# Fitting a nanobody to ribosomal protein uL18

Our target is uL18, a protein of the large ribosomal subunit, here from Lactobacillus delbrueckii subsp. bulgaricus; proteins of this family bind 5S ribosomal RNA.

Target sequence: MISKPDKNKLRLKRHRRVRGKISGTAERPRLSVFRSNTNIYAQLIDDVAGVTLASASTLDKSVSKDATKVEQAQAVGKAIAEAGKAKGITEVVFDRGGYIYHGRVKALADAARENGLEF

The site is a patch of strands and loops. Phe34 and Tyr41 offer aromatic surface, Ser36 to Asn39 form a polar stretch, and Thr52 to Ser57 line another strand. Arg35, Arg96 and Arg104 bring positive charge, with Gly98 and Tyr99 nearby.

The binder is a nanobody, numbered sequentially along the chain shown.

Starting nanobody: QVQLQESGGGLVQAGGSLRLSCAASGSISGSLGDGWYRQAPGKEREFVATIDDDGSTDYADSVKGRFTISRDNAKNTVYLQMNSLKPEDTAVYYCAVLAVDPENPSLYIAYWGQGTQVTVSS

In silico complex, binder last:
Amino acid sequence: MISKPDKNKLRLKRHRRVRGKISGTAERPRLSVFRSNTNIYAQLIDDVAGVTLASASTLDKSVSKDATKVEQAQAVGKAIAEAGKAKGITEVVFDRGGYIYHGRVKALADAARENGLEF
Amino acid sequence: QVQLQESGGGLVQAGGSLRLSCAASGSISGSLGDGWYRQAPGKEREFVATIDDDGSTDYADSVKGRFTISRDNAKNTVYLQMNSLKPEDTAVYYCAVLAVDPENPSLYIAYWGQGTQVTVSS
């Protein structure tokens, strides 16, 4: 016969940590950035399931190579927000990936916010 | 399935040099770029350098002019040449590879190494 715990399981789950390392879920994926001099890449990641839910980058045909690098980053931010919204994603956790928050990384994040991602 | 293994870390005097290597245990189809990151005790992980598929590189300001990233595609290996090392460079160094997901080509997947310790003594 399986014995039940002495304490209420709901009380233990109520105290699960909500402040940990940057980690995404299906409901609040992690917006992750990878950058080279020429390109910038974005992902929406569900770290619980271990999967990428959406991706966008300067390699996408919709991103003009004639635009400035900042404008290209803005286009990627718009694209990742649109891809996220197509999957019902509005809230994300932004992960700078060790980059300083300015320049192309900032431009991507600002454009993602302007196009509907909340973070 | 695919594992990244860093090597080349160790103890070195300030002003010295080290060359880190990151080798993949299997083929990574659709590689988009490679990177080096580092994490000092009690600090967040910090970007160090990236190189993408077209050879374009990028560096953190703190390492520009001292560190050089390169890739040997025939060996599936990425390198970080670290010169003029400072005590502030002491950290665990991680490599990462960004690639197209072979099961879903509209998405990306990232692979991470387990890290190699670099210690720079004054």

In the starting model, binder Leu32 packs on target Tyr41, and binder Leu98 on target Phe34 and Tyr41. Binder Leu107 covers target Thr52 and Ala54, beside binder Tyr108, which has the richest set of contacts. Binder Asp52 and Asp58 face the polar stretch, and Asp58 also pairs with target Arg35 and Arg104. From the framework, binder Glu44 forms a salt bridge with target Arg96, while Tyr37 and Phe47 reach target Tyr99 and Gly98.

The structures are models, and whether each change helps or hurts binding is likewise a computed prediction that no experiment has checked. Each variant is built on the best design so far, the baseline, and replaces it only if it ranks better.

1. The first variant carries lysine in place of Leu32, arginine in place of Thr50, isoleucine in place of Ser56 and isoleucine in place of Asp58. It is predicted to weaken binding greatly, so the baseline stands. Leu32 had packed on target Tyr41, Thr50 had hydrogen-bonded to the backbone of target Arg35, and Asp58 had paired with target Arg35 and Arg104. The variant's model settles on no reliable arrangement, so its new contacts can't be read. One likely cost is lysine's charge where a nonpolar side chain had met an aromatic ring.

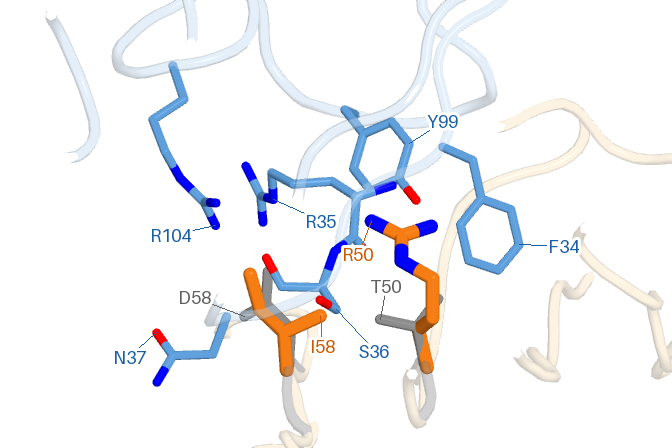
Arginine in place of Thr50 and isoleucine in place of Asp58, laid onto the earlier pose near target Arg35, Ser36 and Arg104; old side chains are gray, new ones orange and target residues blue. Only one of the repeated predictions is pictured each time, with dashes for its possible hydrogen bonds; some don't hold up in repeat predictions, and the text doesn't count them.

2. Next come glutamate in place of Leu32, serine in place of Thr50, asparagine in place of Leu98 and aspartate in place of Ser106. Predicted affinity decreases sharply, and the baseline is unchanged. Leu32 and Leu98 both pack on target Tyr41, and Leu98 also touches target Phe34. With no dependable pose for the variant, the inference rests on chemistry: a charged and a polar side chain probably suit this aromatic surface less well than two leucines.

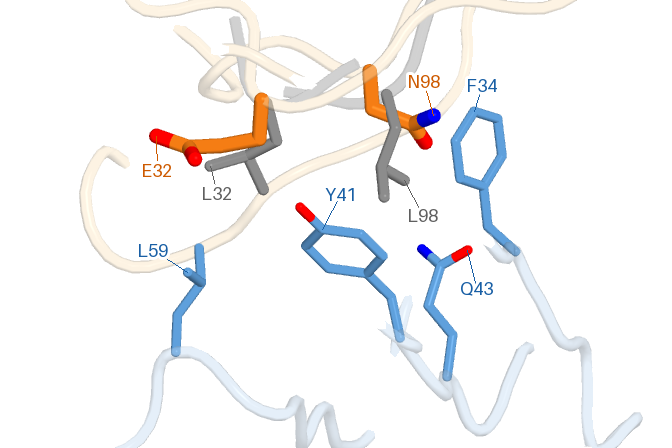
Glutamate in place of Leu32 and asparagine in place of Leu98, laid onto the earlier pose near target Phe34 and Tyr41.

3. This variant has asparagine in place of Asp58 and alanine in place of Leu107. It ranks far worse in the predictions, and the baseline holds. Asparagine is close to aspartate in size but has no negative charge to pair with target Arg35 and Arg104. Alanine is much smaller than the leucine that covered target Thr52 and Ala54, which may cost packing. The two substitutions arrive together, so neither can be blamed alone.

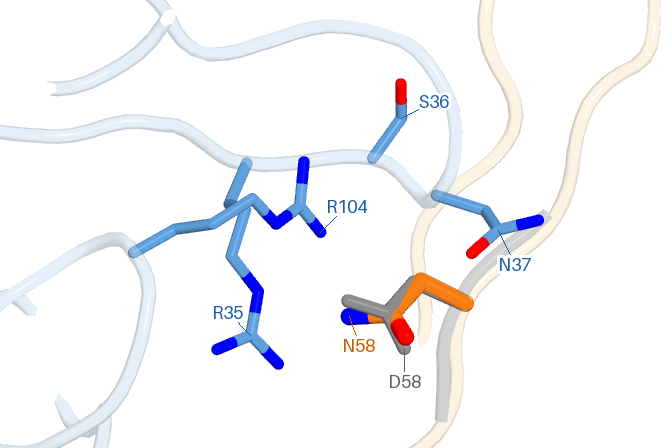
Asparagine in place of Asp58, laid onto the earlier pose near target Arg35, Asn37 and Arg104.

4. Here we have threonine in place of Ser56, arginine in place of Thr57, tyrosine in place of Asp58 and tryptophan in place of Tyr108. The predicted effect is strongly negative, and the substitutions are dropped. Tyr108 had packed on target Tyr41, Gln43, Ser55 and Ser57, with a hydrogen bond to Ser57 and backbone hydrogen bonds to Gln43, Thr52 and Ser55. Tryptophan keeps an aromatic ring but is larger and lacks the hydroxyl, a plausible mismatch in so closely engaged a spot.

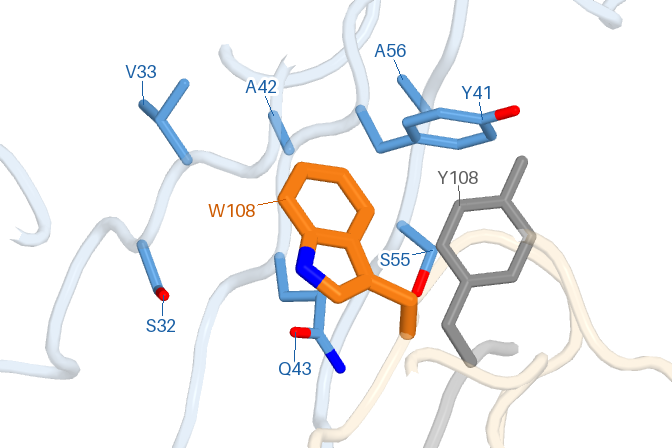
Tryptophan in place of Tyr108, laid onto the earlier pose near target Tyr41, Gln43 and Ser55.

5. The substitutions are glutamate in place of Gly33 and arginine in place of Tyr108. Binding is predicted to weaken greatly, leaving the baseline as it was. Gly33 made only slight contact with target Phe34, whereas Tyr108 was a hub. Arginine can form hydrogen bonds but has no aromatic ring, so it probably can't replace tyrosine's mixed role. How much glutamate contributes is unknown.

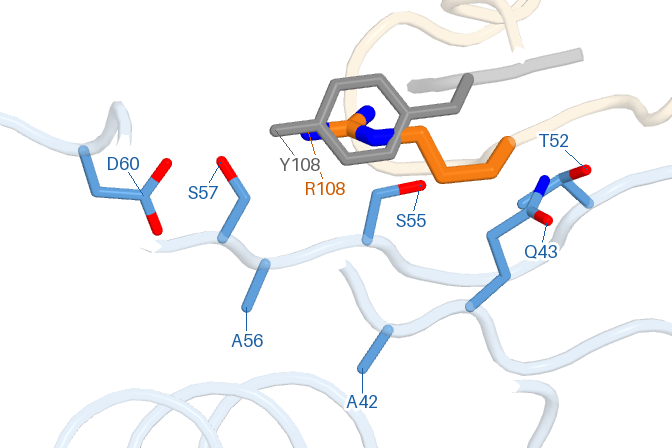
Arginine in place of Tyr108, laid onto the earlier pose near target Gln43, Thr52, Ser55 and Ser57.

6. Now glutamate in place of Asp34, aspartate in place of Ser56, glycine in place of Asp58 and phenylalanine in place of Tyr108. This variant ranks far worse by prediction, and the baseline remains. Phenylalanine is tyrosine without its hydroxyl, so the ring survives while the hydrogen bond to target Ser57 is probably lost. Glycine also removes the side chain that met target Arg35 and Arg104. Asp34 had no steady target contact to lose.

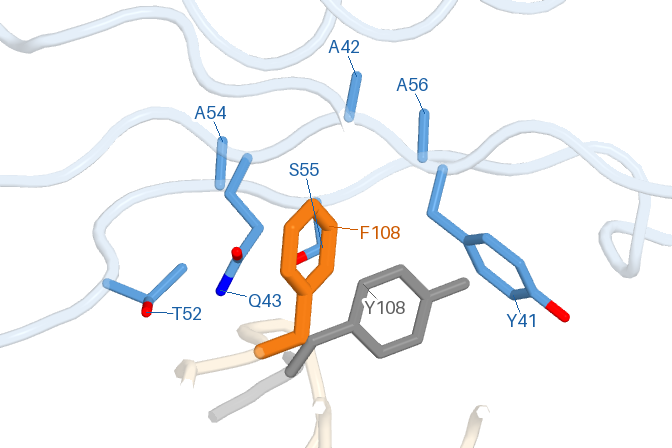
Phenylalanine in place of Tyr108, laid onto the earlier pose near target Tyr41, Gln43 and Ser55.

7. This variant brings alanine in place of Gly33, valine in place of Thr50, isoleucine in place of Thr57 and serine in place of Asp58. It is predicted to strengthen binding, and all four substitutions enter the new baseline. Ala33 and Val50 now pack on target Phe34, and Val50 also meets target Ser36. Added nonpolar surface beside that ring is a reasonable explanation. Ser58 gives up the salt bridges and packs on target Asn37, so in this combination the charge pairing is not essential. Ile57 still makes only slight contact with Asn37.

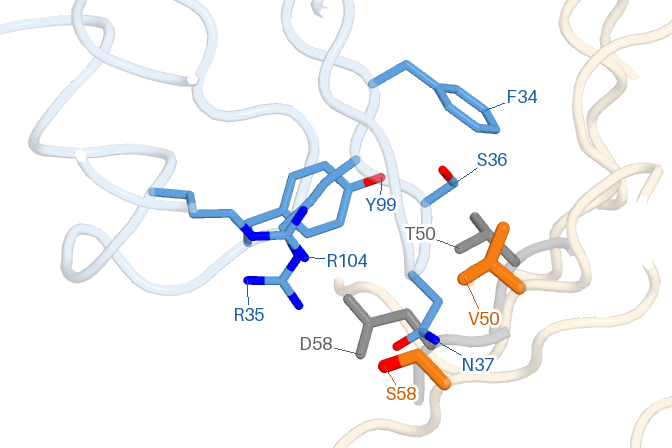
Valine in place of Thr50 and serine in place of Asp58, near target Phe34, Ser36 and Asn37.

8. On that baseline we place methionine in place of Leu32 and phenylalanine in place of Asp52. Predicted affinity drops steeply, and neither substitution is kept. Asp52 had hydrogen-bonded to target Ser36 and Thr38 and to the backbone of target Asn37 and Thr38. Phenylalanine's side chain can't form such bonds, which likely hurts in this polar stretch. Methionine is nonpolar like leucine, so its share is harder to judge.

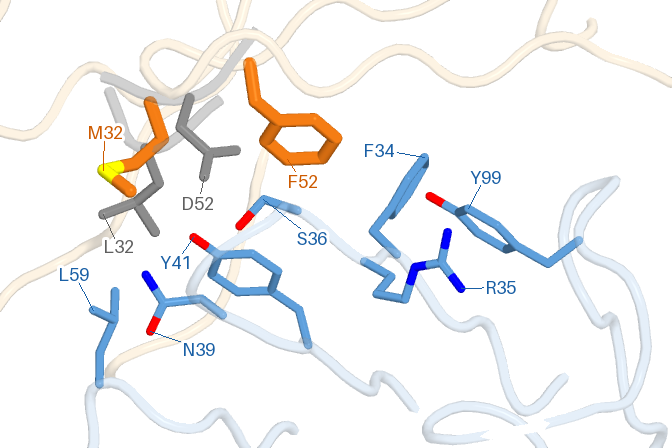
Phenylalanine in place of Asp52 and methionine in place of Leu32, near target Ser36, Asn39 and Tyr41.

9. Serine in place of Leu107 and aspartate in place of Tyr108 make up this variant. The predicted effect is negative, and large; the baseline carries on. Two neighboring contacts change at once: the leucine on target Thr52 and Ala54, and the tyrosine spanning target Tyr41 to Ser57. Serine is small and polar, and aspartate has no ring, so much of the packing is probably lost.

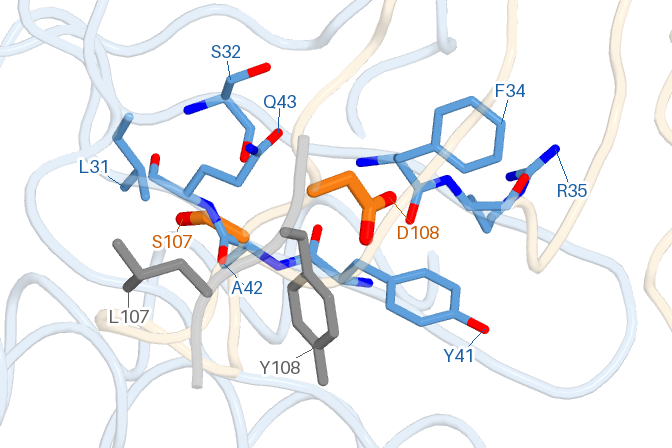
Aspartate in place of Tyr108 and serine in place of Leu107, laid onto the earlier pose near target Phe34, Tyr41 and Gln43.

10. Four substitutions follow: methionine in place of Ala33, alanine in place of Asp52, serine in place of Asp54 and threonine in place of Leu98. The variant ranks far worse in the computed comparison, and the baseline stays. Alanine removes the hydrogen-bonding side chain at position 52, and threonine puts a polar group where leucine packed on target Phe34 and Tyr41. Either could contribute; the set can't be separated.

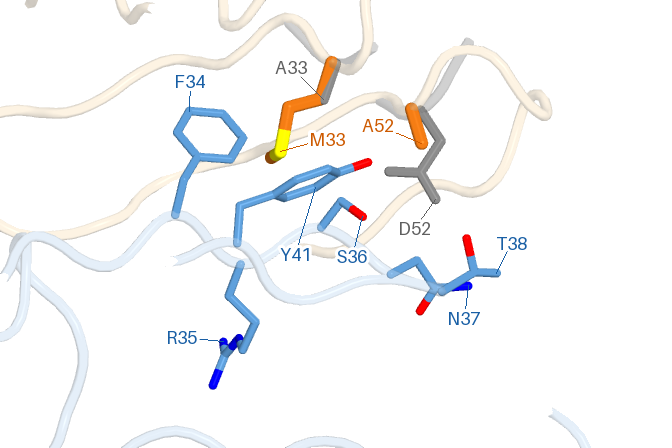
Alanine in place of Asp52 and methionine in place of Ala33, laid onto the earlier pose near target Phe34, Ser36 and Thr38.

11. We turn to valine in place of Ser58 and leucine in place of Tyr108. Binding is predicted to weaken greatly, and both are set aside. Leucine is nonpolar but offers neither the ring nor the hydroxyl that Tyr108 brought to target Tyr41, Gln43 and Ser57, a likely loss. Valine's part is unclear, since the model gives no trustworthy contacts for it.

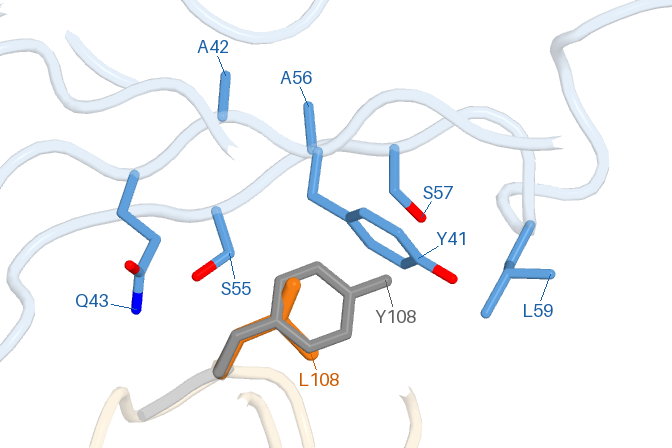
Leucine in place of Tyr108, near target Tyr41, Gln43, Ser55 and Ser57.

12. The next pair is valine in place of Ala33 and leucine in place of Ser58. Predicted affinity increases, and both substitutions join the baseline. Leu58 packs on target Arg35, Ser36 and Asn37, where Ser58 had reached only Asn37; its larger side chain probably helps. Val33 packs on target Tyr41 instead of Phe34, while binder Ala110 and Trp112 now cover Phe34. There are losses too, including Val50's packing on Phe34, so the gain is a net one.

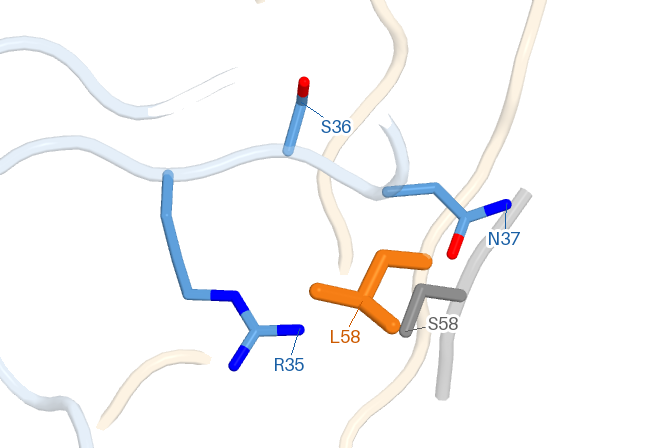
Leucine in place of Ser58, near target Arg35, Ser36 and Asn37.

13. This one tests phenylalanine in place of Leu58 and phenylalanine in place of Leu107. It is predicted to bind far more weakly, and the baseline is retained. Both rings still find contacts: Phe58 on target Arg35 and Asn37, Phe107 on target Thr52, Leu53 and Ala54. Yet the whole pose shifts, and binder Tyr37 loses its packing on target Phe34. Perhaps the extra bulk fits poorly, though the local contacts alone don't explain so large a drop.

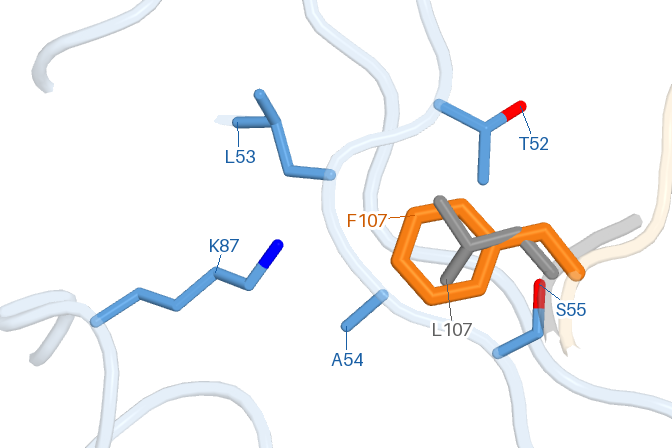
Phenylalanine in place of Leu107, near target Thr52, Leu53 and Ala54.

14. Glutamate in place of Ala96 is paired with glutamate in place of Leu107. The variant ranks much worse by prediction, and the baseline is untouched. Ala96 had packed on target Phe34, and Leu107 on target Thr52 and Ala54. Both substitutions put a negative charge into a nonpolar contact, a probable penalty, though we can't divide it between them.

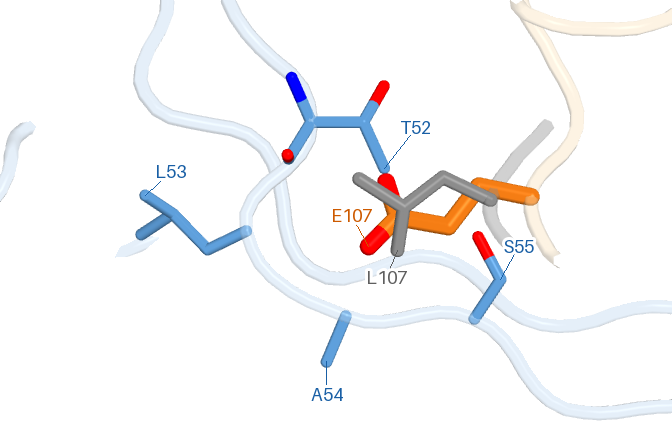
Glutamate in place of Leu107, laid onto the earlier pose near target Thr52, Ala54 and Ser55.

15. Phenylalanine in place of Leu32 and serine in place of Asp52 come next. Predicted affinity falls sharply, and the baseline persists. Asp52 had hydrogen-bonded to target Ser36, Thr38 and Asn39; serine is polar but shorter and uncharged, so it may not sustain that network. Phenylalanine is nonpolar, like leucine, but bulkier, and its effect on the contact with target Tyr41 can't be isolated.

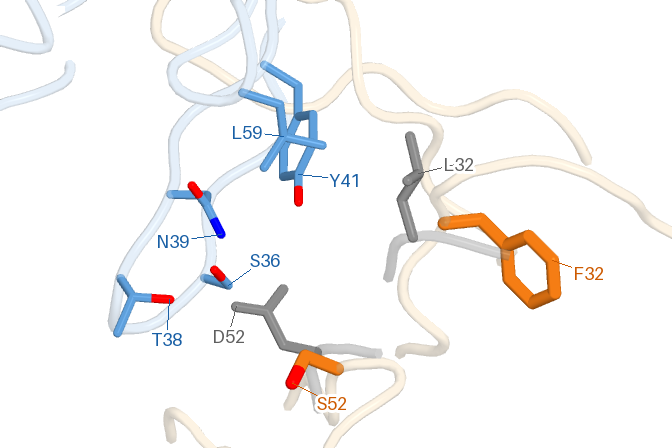
Serine in place of Asp52 and phenylalanine in place of Leu32, laid onto the earlier pose near target Ser36, Asn39 and Tyr41.

16. Now leucine in place of Asp52 and histidine in place of Leu107. The predicted effect is again strongly negative, and the baseline keeps its place. Leucine can't supply the side-chain hydrogen bonds that Asp52 made to target Ser36, Thr38 and Asn39, while histidine is more polar than the leucine packed on target Thr52 and Ala54. Each exchange plausibly mismatches its surroundings.

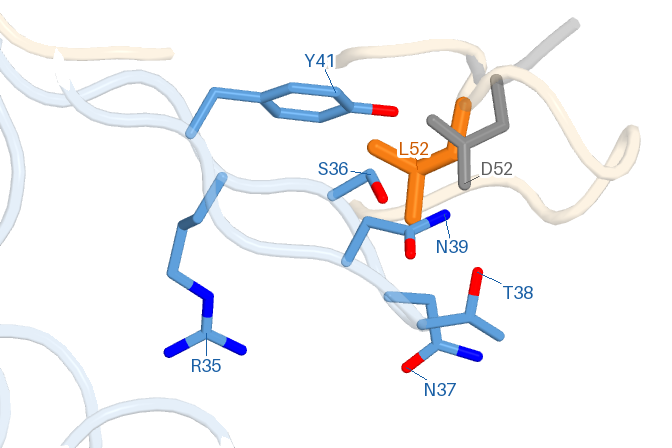
Leucine in place of Asp52, laid onto the earlier pose near target Ser36, Thr38 and Asn39.

17. This variant has lysine in place of Asp54 and threonine in place of Ile109. It ranks better in the predictions, and both substitutions are carried forward. The contacts offer no clear reason. Lys54 has no steady target contact, and Thr109 only grazes target Gln43. Binder Ser56 gains a hydrogen bond to target Asn37, but Asp52 loses those to target Ser36 and Asn39, and Leu58 no longer packs on Ser36.

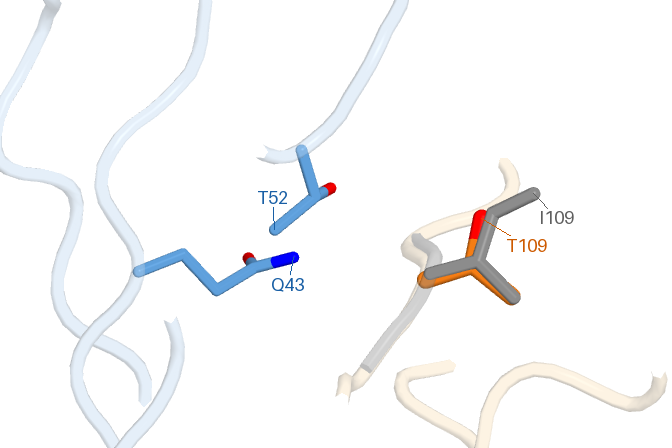
Threonine in place of Ile109, near target Gln43 and Thr52.

That last variant is the best design overall, predicted to bind far more strongly than the start.

Final nanobody: QVQLQESGGGLVQAGGSLRLSCAASGSISGSLVDGWYRQAPGKEREFVAVIDDKGSILYADSVKGRFTISRDNAKNTVYLQMNSLKPEDTAVYYCAVLAVDPENPSLYTAYWGQGTQVTVSS

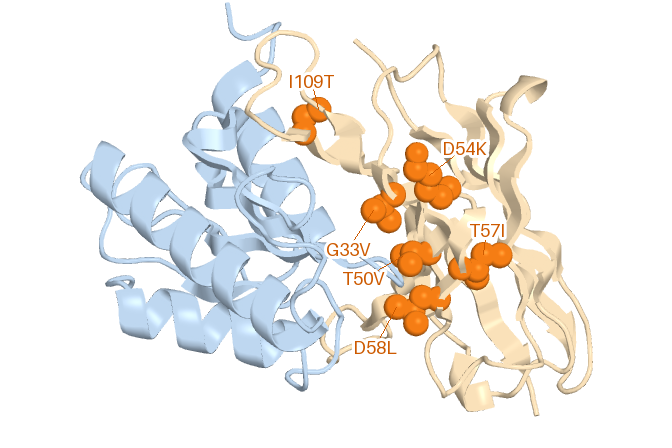
The whole final complex, with the target in pale blue, the binder in pale orange and the side chains that differ from the start as orange spheres.

So what does this target want from a binder? Every variant combines substitutions, so these lessons are what the predictions favor, not isolated effects. Around target Phe34 and Tyr41, they favor nonpolar side chains: leucine at positions 32 and 98, alanine at 96 and a small one such as valine at 33. Charged or polar replacements at 32, 96 and 98 appear only in variants that rank far worse, and so do methionine and phenylalanine at 32.

Along target Thr52 to Ser57, keep Leu107 and Tyr108. Smaller, bulkier and polar replacements at 107 all sit in failing combinations, and none of the five replacements at 108 offers tyrosine's ring and hydroxyl together.

Facing target Ser36 to Asn39, Asp52 looks worth keeping, though its hydrogen bonds dwindle in the final model and its exact role is uncertain. Position 58 is more permissive than its opening salt bridges suggest: serine and then leucine appear in improved designs, while valine and phenylalanine appear in poor ones. Valine at 50 also belongs to an improved set; arginine and serine there do not.

At the framework edge, binder Tyr37, Glu44, Arg45 and Phe47 meet target Tyr99, Arg96, Asp95 and Gly98 in the final model. None was varied, so keeping them is the cautious choice. Above all, the predictions advise against placing charge on the nonpolar contacts, or giving up Tyr108.